The target is a thermophilic glucose-6-phosphate isomerase from the Rhizobium/Agrobacterium group.

Target sequence: MILNAMNWDTLKHEYGLDAKRLMPWATLKAPFEGAWCVVRPNSQTTRHAHSDRELFIGVEGEALVTVGDEVHRIRKGDFLAIPPAVEHHVENPNSVDFQMMSLWWDNDLASRYLEGENVSHG

Starting binder sequence: SEKARRMLDSLLSLLSELKRLVNAYIAKGEKDPEIGRQIEVVKRKTVKAIIDLSDEIMKEAAEAKNN

Folding the sequences together gives this model.
Amino acid sequence: MILNAMNWDTLKHEYGLDAKRLMPWATLKAPFEGAWCVVRPNSQTTRHAHSDRELFIGVEGEALVTVGDEVHRIRKGDFLAIPPAVEHHVENPNSVDFQMMSLWWDNDLASRYLEGENVSHG
Amino acid sequence: SEKARRMLDSLLSLLSELKRLVNAYIAKGEKDPEIGRQIEVVKRKTVKAIIDLSDEIMKEAAEAKNN
Repeated sequence: MILNAMNWDTLKHEYGLDAKRLMPWATLKAPFEGAWCVVRPNSQTTRHAHSDRELFIGVEGEALVTVGDEVHRIRKGDFLAIPPAVEHHVENPNSVDFQMMSLWWDNDLASRYLEGENVSHG
Repeated sequence: SEKARRMLDSLLSLLSELKRLVNAYIAKGEKDPEIGRQIEVVKRKTVKAIIDLSDEIMKEAAEAKNN
């Protein structure tokens, strides 16, 4: 049960890629979000920047990730951290889907979550 | 690096457990306080693991540029 295939027919198209959230975030209420993402052959995501940090984890295939002025290859098992406020996008120049997991979070919010945790300290 | 890989593996395990707990919580009508408590424990661990891994990756990238 390590990996269960998602229903790819229900993916939502976002930022130039198809994605499905990993969990029902409204129930989870975590200071981070995450999605299973597919970048189709000969496709690319939109270029954008945001204050959230992001983490890409390659699952299948390979792609090129541009972070600022640097280009990195990401393959199955690779992972990349996206700094806040740095423009980035993912390009799949190959003939098969690139699949990855993306996690993103506001680092100040997440840090405060850890500091301002339960009233009971252990 | 091996350190970052171990941190990633730990994070993936936490995400898997968190998903399992959230699904179980929903299956019980989002009212089981024991599952709710377990979610909060695992959620906190997951947040720390995410931040720690991101920090480690960025530290390693900065060190590589300086070599």

Every structure and binding effect described here comes from computation, and none has been measured.

Give a verdict on the binder swap Ile26Met: is predicted binding tighter, looser or the same? About the same. In the first helix, Ile26 rests against the target's Pro24 and Thr27, while methionine keeps only Pro24. That small loss appears affordable, and the starting design remains the incumbent, the best so far.

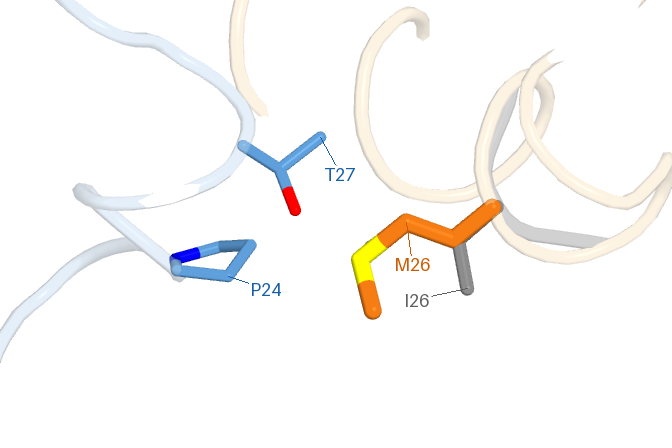
Ile26Met beside target Pro24 and Thr27, with the old side chain gray, the new one orange and target residues blue. The close-ups each come from a single predicted structure, whose polar contacts are dashed; the text follows the consensus of the predictions, so the two can differ.

If the Lys19Glu and Arg44Tyr variant were made, would it be expected to lose grip? No, its grip stays much the same. Position 19, in the first helix, only grazes the target either way. In the second, Arg44 gives up a salt bridge with target Glu117, while tyrosine lies against target Tyr113 and Leu114 and makes a backbone hydrogen bond to Tyr113. Binder Met58 also leaves target Arg53. Gains may offset losses, and neither swap is kept.

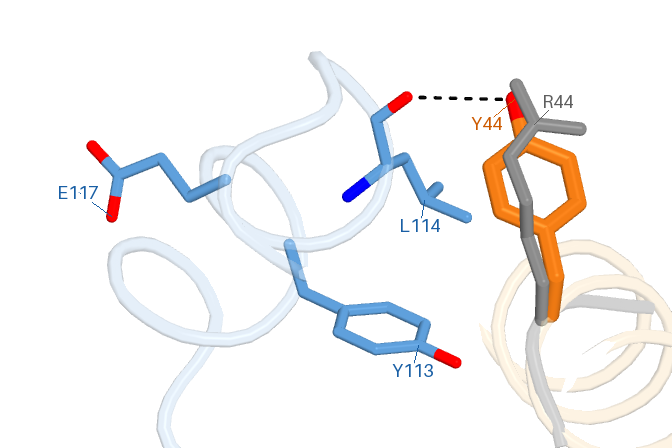
Arg44Tyr with target Tyr113, Leu114 and Glu117.

Does Asp55Gln leave predicted binding unchanged? Yes, essentially. Asp55, in the second helix, pairs with the target's positively charged Arg53, whereas neutral glutamine finds no lasting partner. Binder Met58 loses Arg53 too, while binder Arg44 gains a hydrogen bond to the backbone of target Tyr113. The salt bridge seems dispensable, perhaps because water competes for such charges. The incumbent stands.

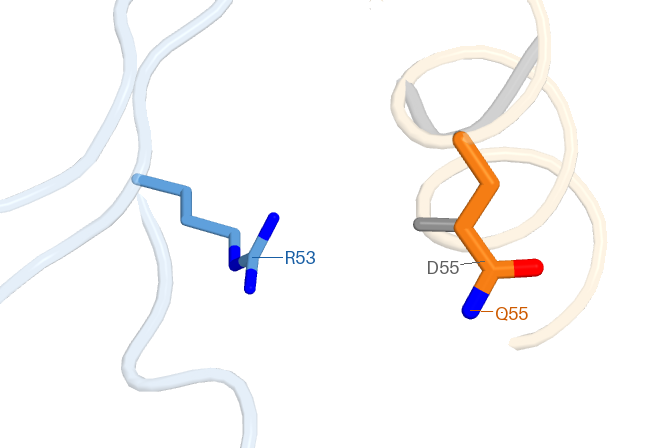
Asp55Gln with target Arg53.

What's the predicted binding outcome of Leu18Tyr with Ile50Val? No meaningful shift. In the first helix, tyrosine keeps leucine's contacts with target Met23 and Leu28 and also reaches Phe32. In the second, the shorter valine holds target Trp105 but loses Phe32 and Leu103. Binder Val22 and Ile26 leave target Pro24, and binder Tyr25 leaves target Thr27. The larger ring may compensate for the smaller valine, but neither swap is tested alone, and neither is kept.

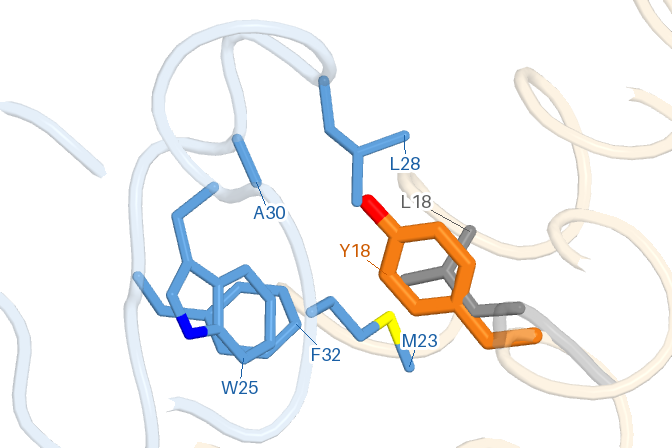
Leu18Tyr among target Met23, Trp25, Leu28, Ala30 and Phe32.

Is the variant with Leu8Gln and Val47Ala modelled as tighter, looser or the same? About the same. Polar glutamine in the first helix retains target Phe79 but loses Ile57. In the second, Val47 nestles among target Pro31, Phe32, Ala110, Tyr113 and Leu114, of which alanine keeps only Phe32 and Tyr113. Binder Ala4, Leu15 and Tyr25 lose contacts while Leu12, Leu18 and Ile51 gain some, suggesting that the helices resettle. The incumbent stays.

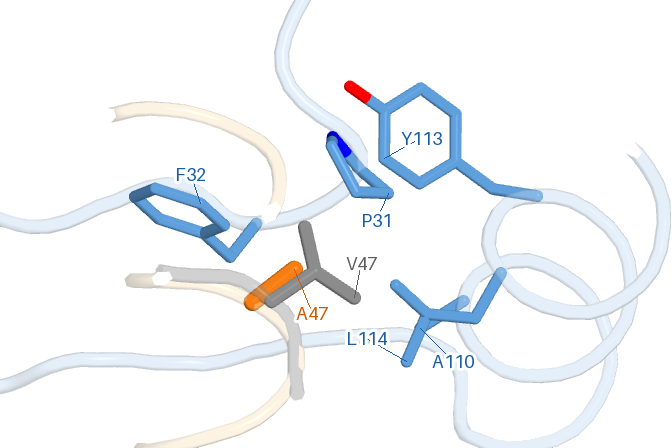
Val47Ala with target Pro31, Phe32, Ala110, Tyr113 and Leu114.

Would Arg5Gln be expected to loosen the binder's grip? No, it stays about level. Early in the first helix, Arg5 hydrogen-bonds to the backbone of target Gly77 and leans on Phe79. The shorter glutamine merely brushes both, so these contacts appear to add little. The swap is set aside.

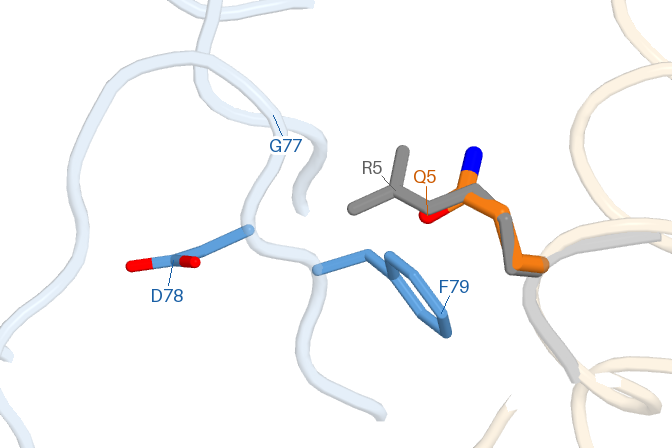
Arg5Gln near target Gly77, Asp78 and Phe79.

Does Ile26Leu leave computed binding unchanged? Yes, near enough. Leucine meets target Pro24 and Thr27 just as isoleucine does. Together with the methionine result, this suggests a site that accepts nonpolar side chains of different shapes. The incumbent keeps Ile26.

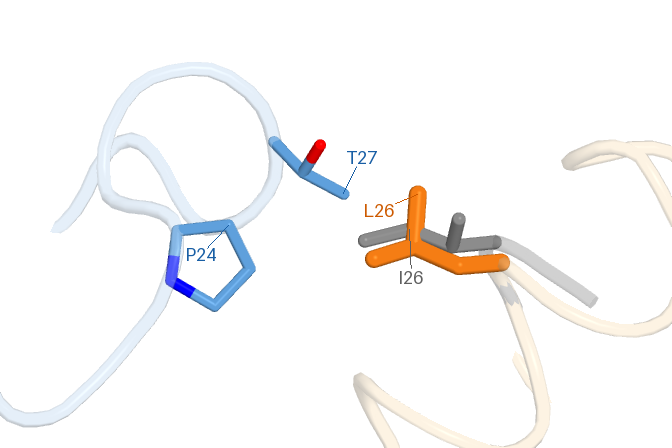
Ile26Leu with target Pro24 and Thr27.

What's the predicted outcome of combining Ile26Met and Ser54His? No real shift. Methionine again keeps only target Pro24. In the second helix, Ser54 touches target Trp105, and the larger histidine adds Arg53, Leu55, Ala81 and a hydrogen bond to the backbone of Ile82. However, binder Tyr25 and Met58 lose target Thr27 and Arg53, respectively. The extra contacts bring no net gain, and both swaps are dropped.

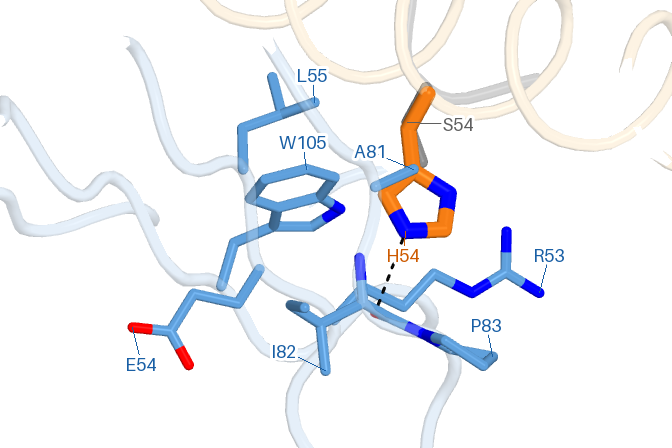
Ser54His among target Arg53, Glu54, Leu55, Ala81, Ile82, Pro83 and Trp105.

Give a verdict on Ile57Val: tighter, looser or the same in the model? About the same. Late in the binder's second helix, either side chain sits against target Phe79 and Ala81. Valine is a carbon smaller but still seems to cover this nonpolar patch adequately. The incumbent is retained.

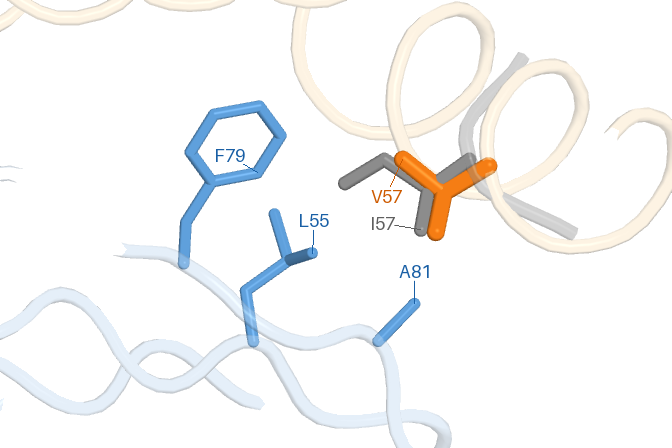
Ile57Val with target Leu55, Phe79 and Ala81.

If the Ala4Val variant were made, would its predicted grip weaken? No, it holds roughly steady. Near the start of the first helix, both residues touch target Phe79, so the added bulk finds no new partner. Binder Arg44 gains a hydrogen bond to the backbone of target Tyr113, without evident benefit. Ala4 stays.

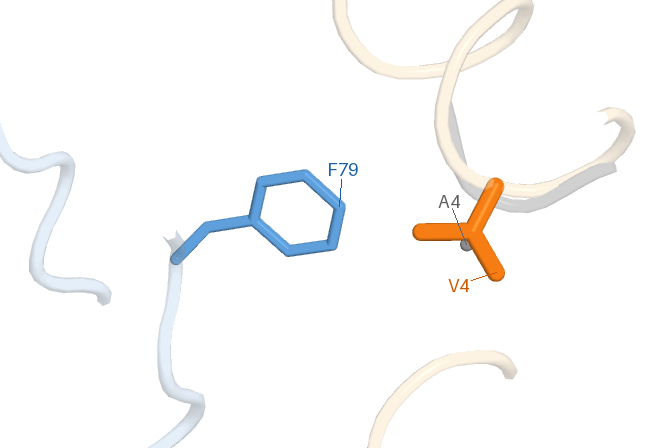
Ala4Val against target Phe79.

Does Glu30Lys leave expected binding unchanged? Yes, broadly. In the loop between the binder's helices, both side chains hydrogen-bond to target Thr27. A threonine hydroxyl can donate or accept such a bond, which may be why reversing the charge is tolerated. The swap is not adopted.

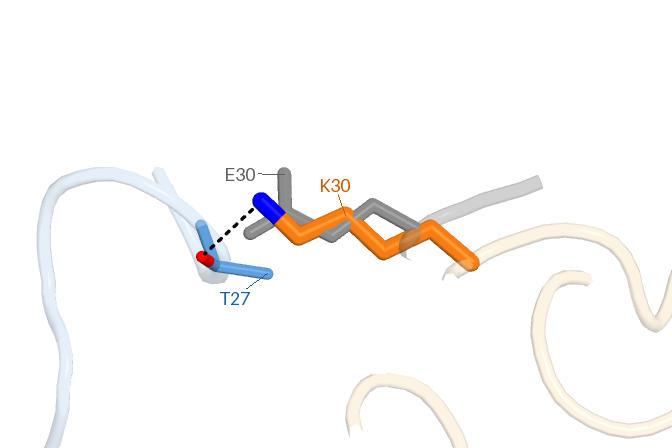
Glu30Lys with target Thr27.

What's the computed binding outcome of Val47Ala with Lys48His? No meaningful shift. At these neighboring second-helix positions, alanine keeps target Phe32, Tyr113 and Leu114 but loses Pro31 and Ala110, while histidine takes over lysine's contact with Leu114. Binder Leu15 leaves target Phe32, and binder Tyr25 and Glu30 lose their contact and hydrogen bond, respectively, with target Thr27. The contacts do not explain why these losses cost so little. The incumbent stands.

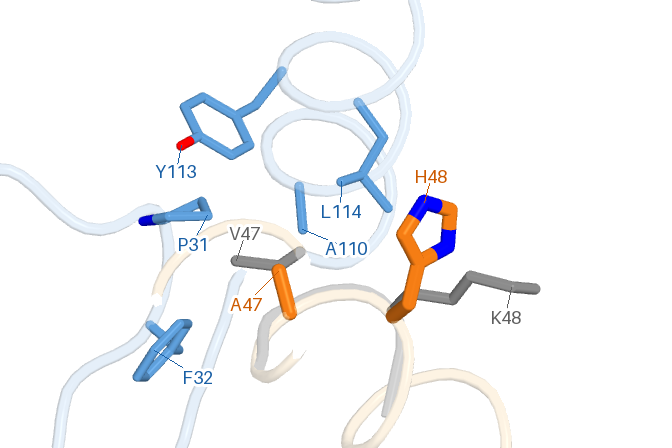
Val47Ala and Lys48His with target Pro31, Phe32, Ala110, Tyr113 and Leu114.

Is Lys43Arg predicted to bind more tightly, more loosely or the same? About the same. In the second helix, Lys43 lies along target Leu28, Ala30 and Tyr113 and hydrogen-bonds to the backbone of Leu28. Arginine preserves the packing but bonds instead to target Tyr113 and the backbone of Lys29. Either long chain with a hydrogen-donating tip seems to suit, and Lys43 stays.

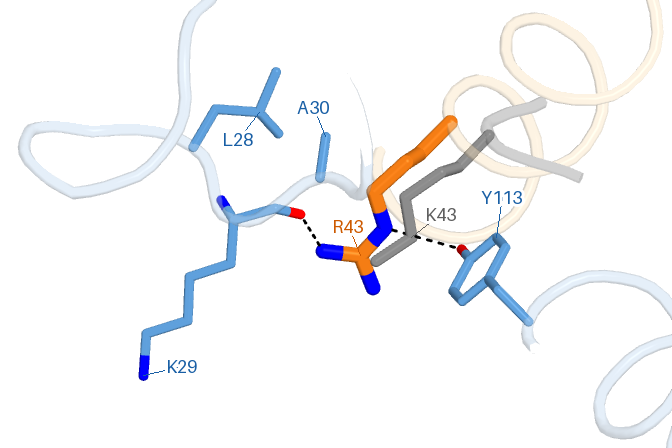
Lys43Arg with target Leu28, Lys29, Ala30 and Tyr113.

If the Ile39Val and Ile50Leu variant were made, would it be expected to lose grip? No, its grip would tighten. Both swaps are in the second helix. Position 39 only skims target Leu28 either way, and Leu50 meets the same target Phe32, Leu103 and Trp105 as isoleucine. Binder Leu15 gains target Met23, and binder Arg44 bonds to the backbone of target Tyr113, as it does in some neutral variants. Leucine may fit this hydrophobic patch better, but neither swap can be credited alone. Both are carried into the new incumbent.

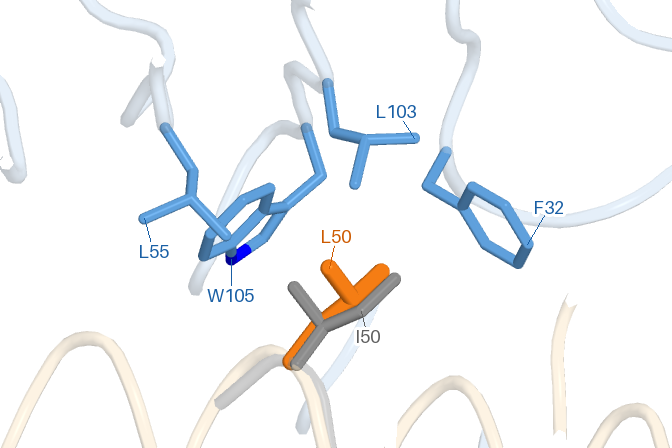
Ile50Leu with target Phe32, Leu55, Leu103 and Trp105.

Does adding Lys43Leu and Leu50Lys leave predicted binding unchanged? No, binding goes down sharply. The variant cannot be placed reliably on the target, so its contacts are unknown. Leucine at 43 cannot make lysine's hydrogen bond to the backbone of target Leu28, and lysine at 50 would bring a charge against target Phe32, Leu103 and Trp105. Burying that charge is a plausible cause, though either swap could contribute. Both are discarded.

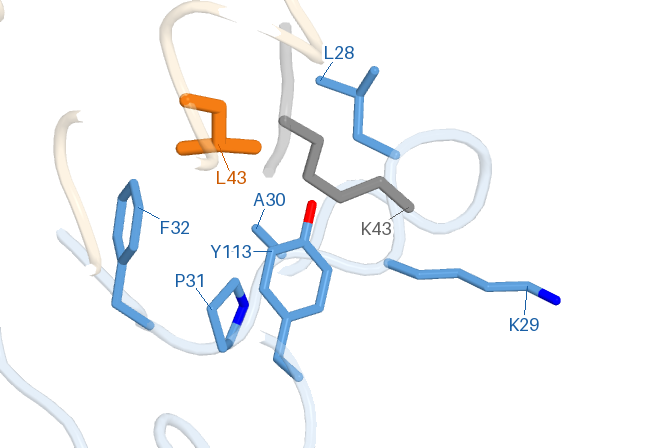
Lys43Leu with target Leu28, Lys29, Ala30, Pro31, Phe32 and Tyr113.

What's the predicted binding outcome of Leu11Tyr with Thr46Ile? A large reduction. In the incumbent, first-helix Leu11 lightly touches target Leu55 and Leu103, and second-helix Thr46 rests on target Phe32. The variant yields no trustworthy bound arrangement. Both replacements are bulkier and might crowd the interface or the binder's own core, but their effects cannot be separated. Neither is kept.

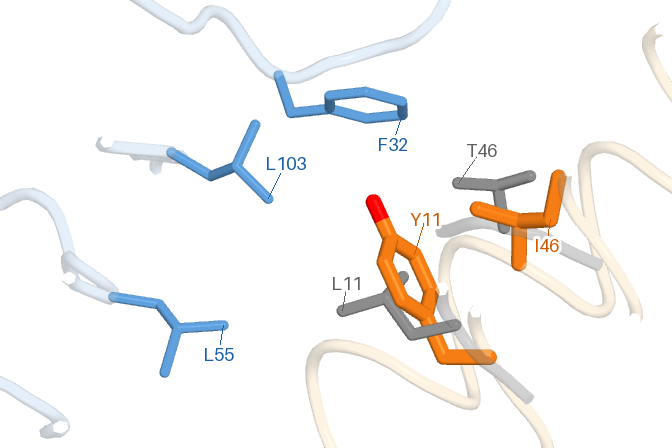
Leu11Tyr and Thr46Ile with target Phe32, Leu55 and Leu103.

Give a verdict on Ser54His by itself: tighter, looser or the same predicted binding? About the same. The incumbent's Ser54 hydrogen-bonds to target Arg53 and touches Trp105. Histidine trades that bond for one to the backbone of target Ile82 and settles among Arg53, Leu55, Ala81 and Trp105, while binder Met58 again loses Arg53. It looks like an even exchange, and serine stays.

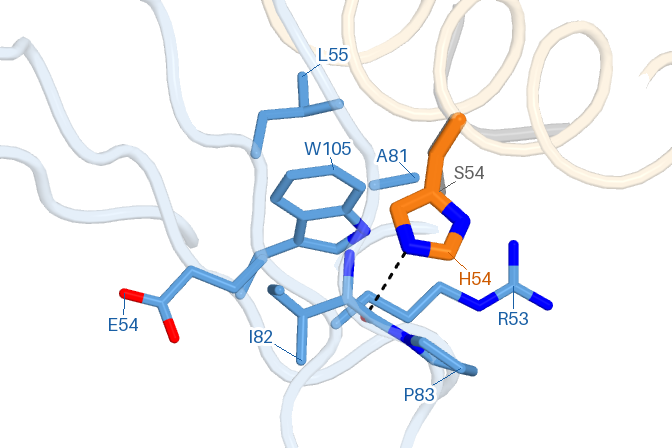
Ser54His with target Arg53, Glu54, Leu55, Ala81, Ile82, Pro83 and Trp105.

If the Glu2Met variant were made, would it be expected to lose grip? No, its grip would tighten greatly. Position 2 lies at the start of the first helix, and neither residue stays in touch with the target, so the contacts do not explain the gain. An indirect effect through the binder's charge or helix is possible but unproven. This variant becomes the incumbent.

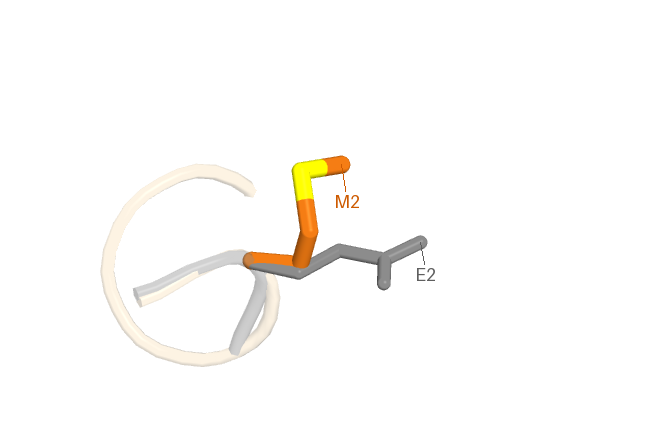
Glu2Met, with no target residue close enough to be drawn.

The best design overall thus carries Glu2Met, Ile39Val and Ile50Leu. Its interface is modelled with confidence, and it is predicted to bind far better than the starting design.

Final binder sequence: SMKARRMLDSLLSLLSELKRLVNAYIAKGEKDPEIGRQVEVVKRKTVKALIDLSDEIMKEAAEAKNN

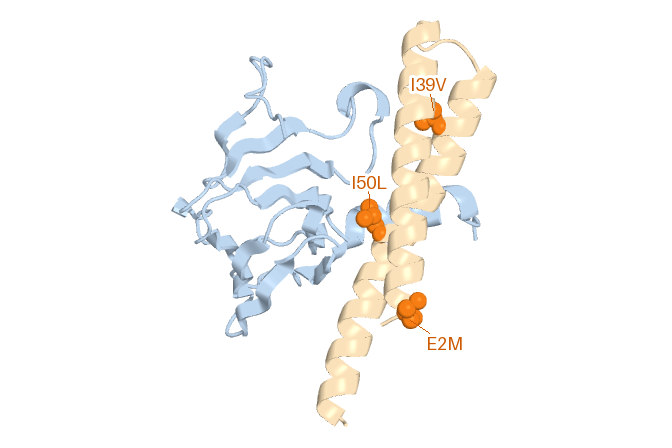
The whole final complex, with the target pale blue, the binder pale orange and side chains that differ from the start as orange spheres.

For this target, the predictions favor a largely nonpolar face spread across both binder helices. Binder Leu15, Leu18, Thr46, Val47 and Leu50 gather around target Phe32, with Leu50 also reaching Leu103 and Trp105. Position 50 appears to want an aliphatic side chain, preferably leucine alongside Val39. Binder Ala4, Leu8 and Ile57 cover target Phe79, while Val22 and Ile26 cover target Pro24 and Thr27, and both patches tolerate modest changes in size. Lysine or arginine suits binder position 43, combining packing with a hydrogen bond to the target's backbone.

The polar contacts of binder positions 5, 30, 44 and 55 look negotiable, and extra contacts at 54 bring no predicted reward. Methionine is favored over glutamate at position 2, for reasons the interface does not reveal. The changes to avoid are a charge at 50 combined with loss of the polar tip at 43, and added bulk at 11 and 46 together.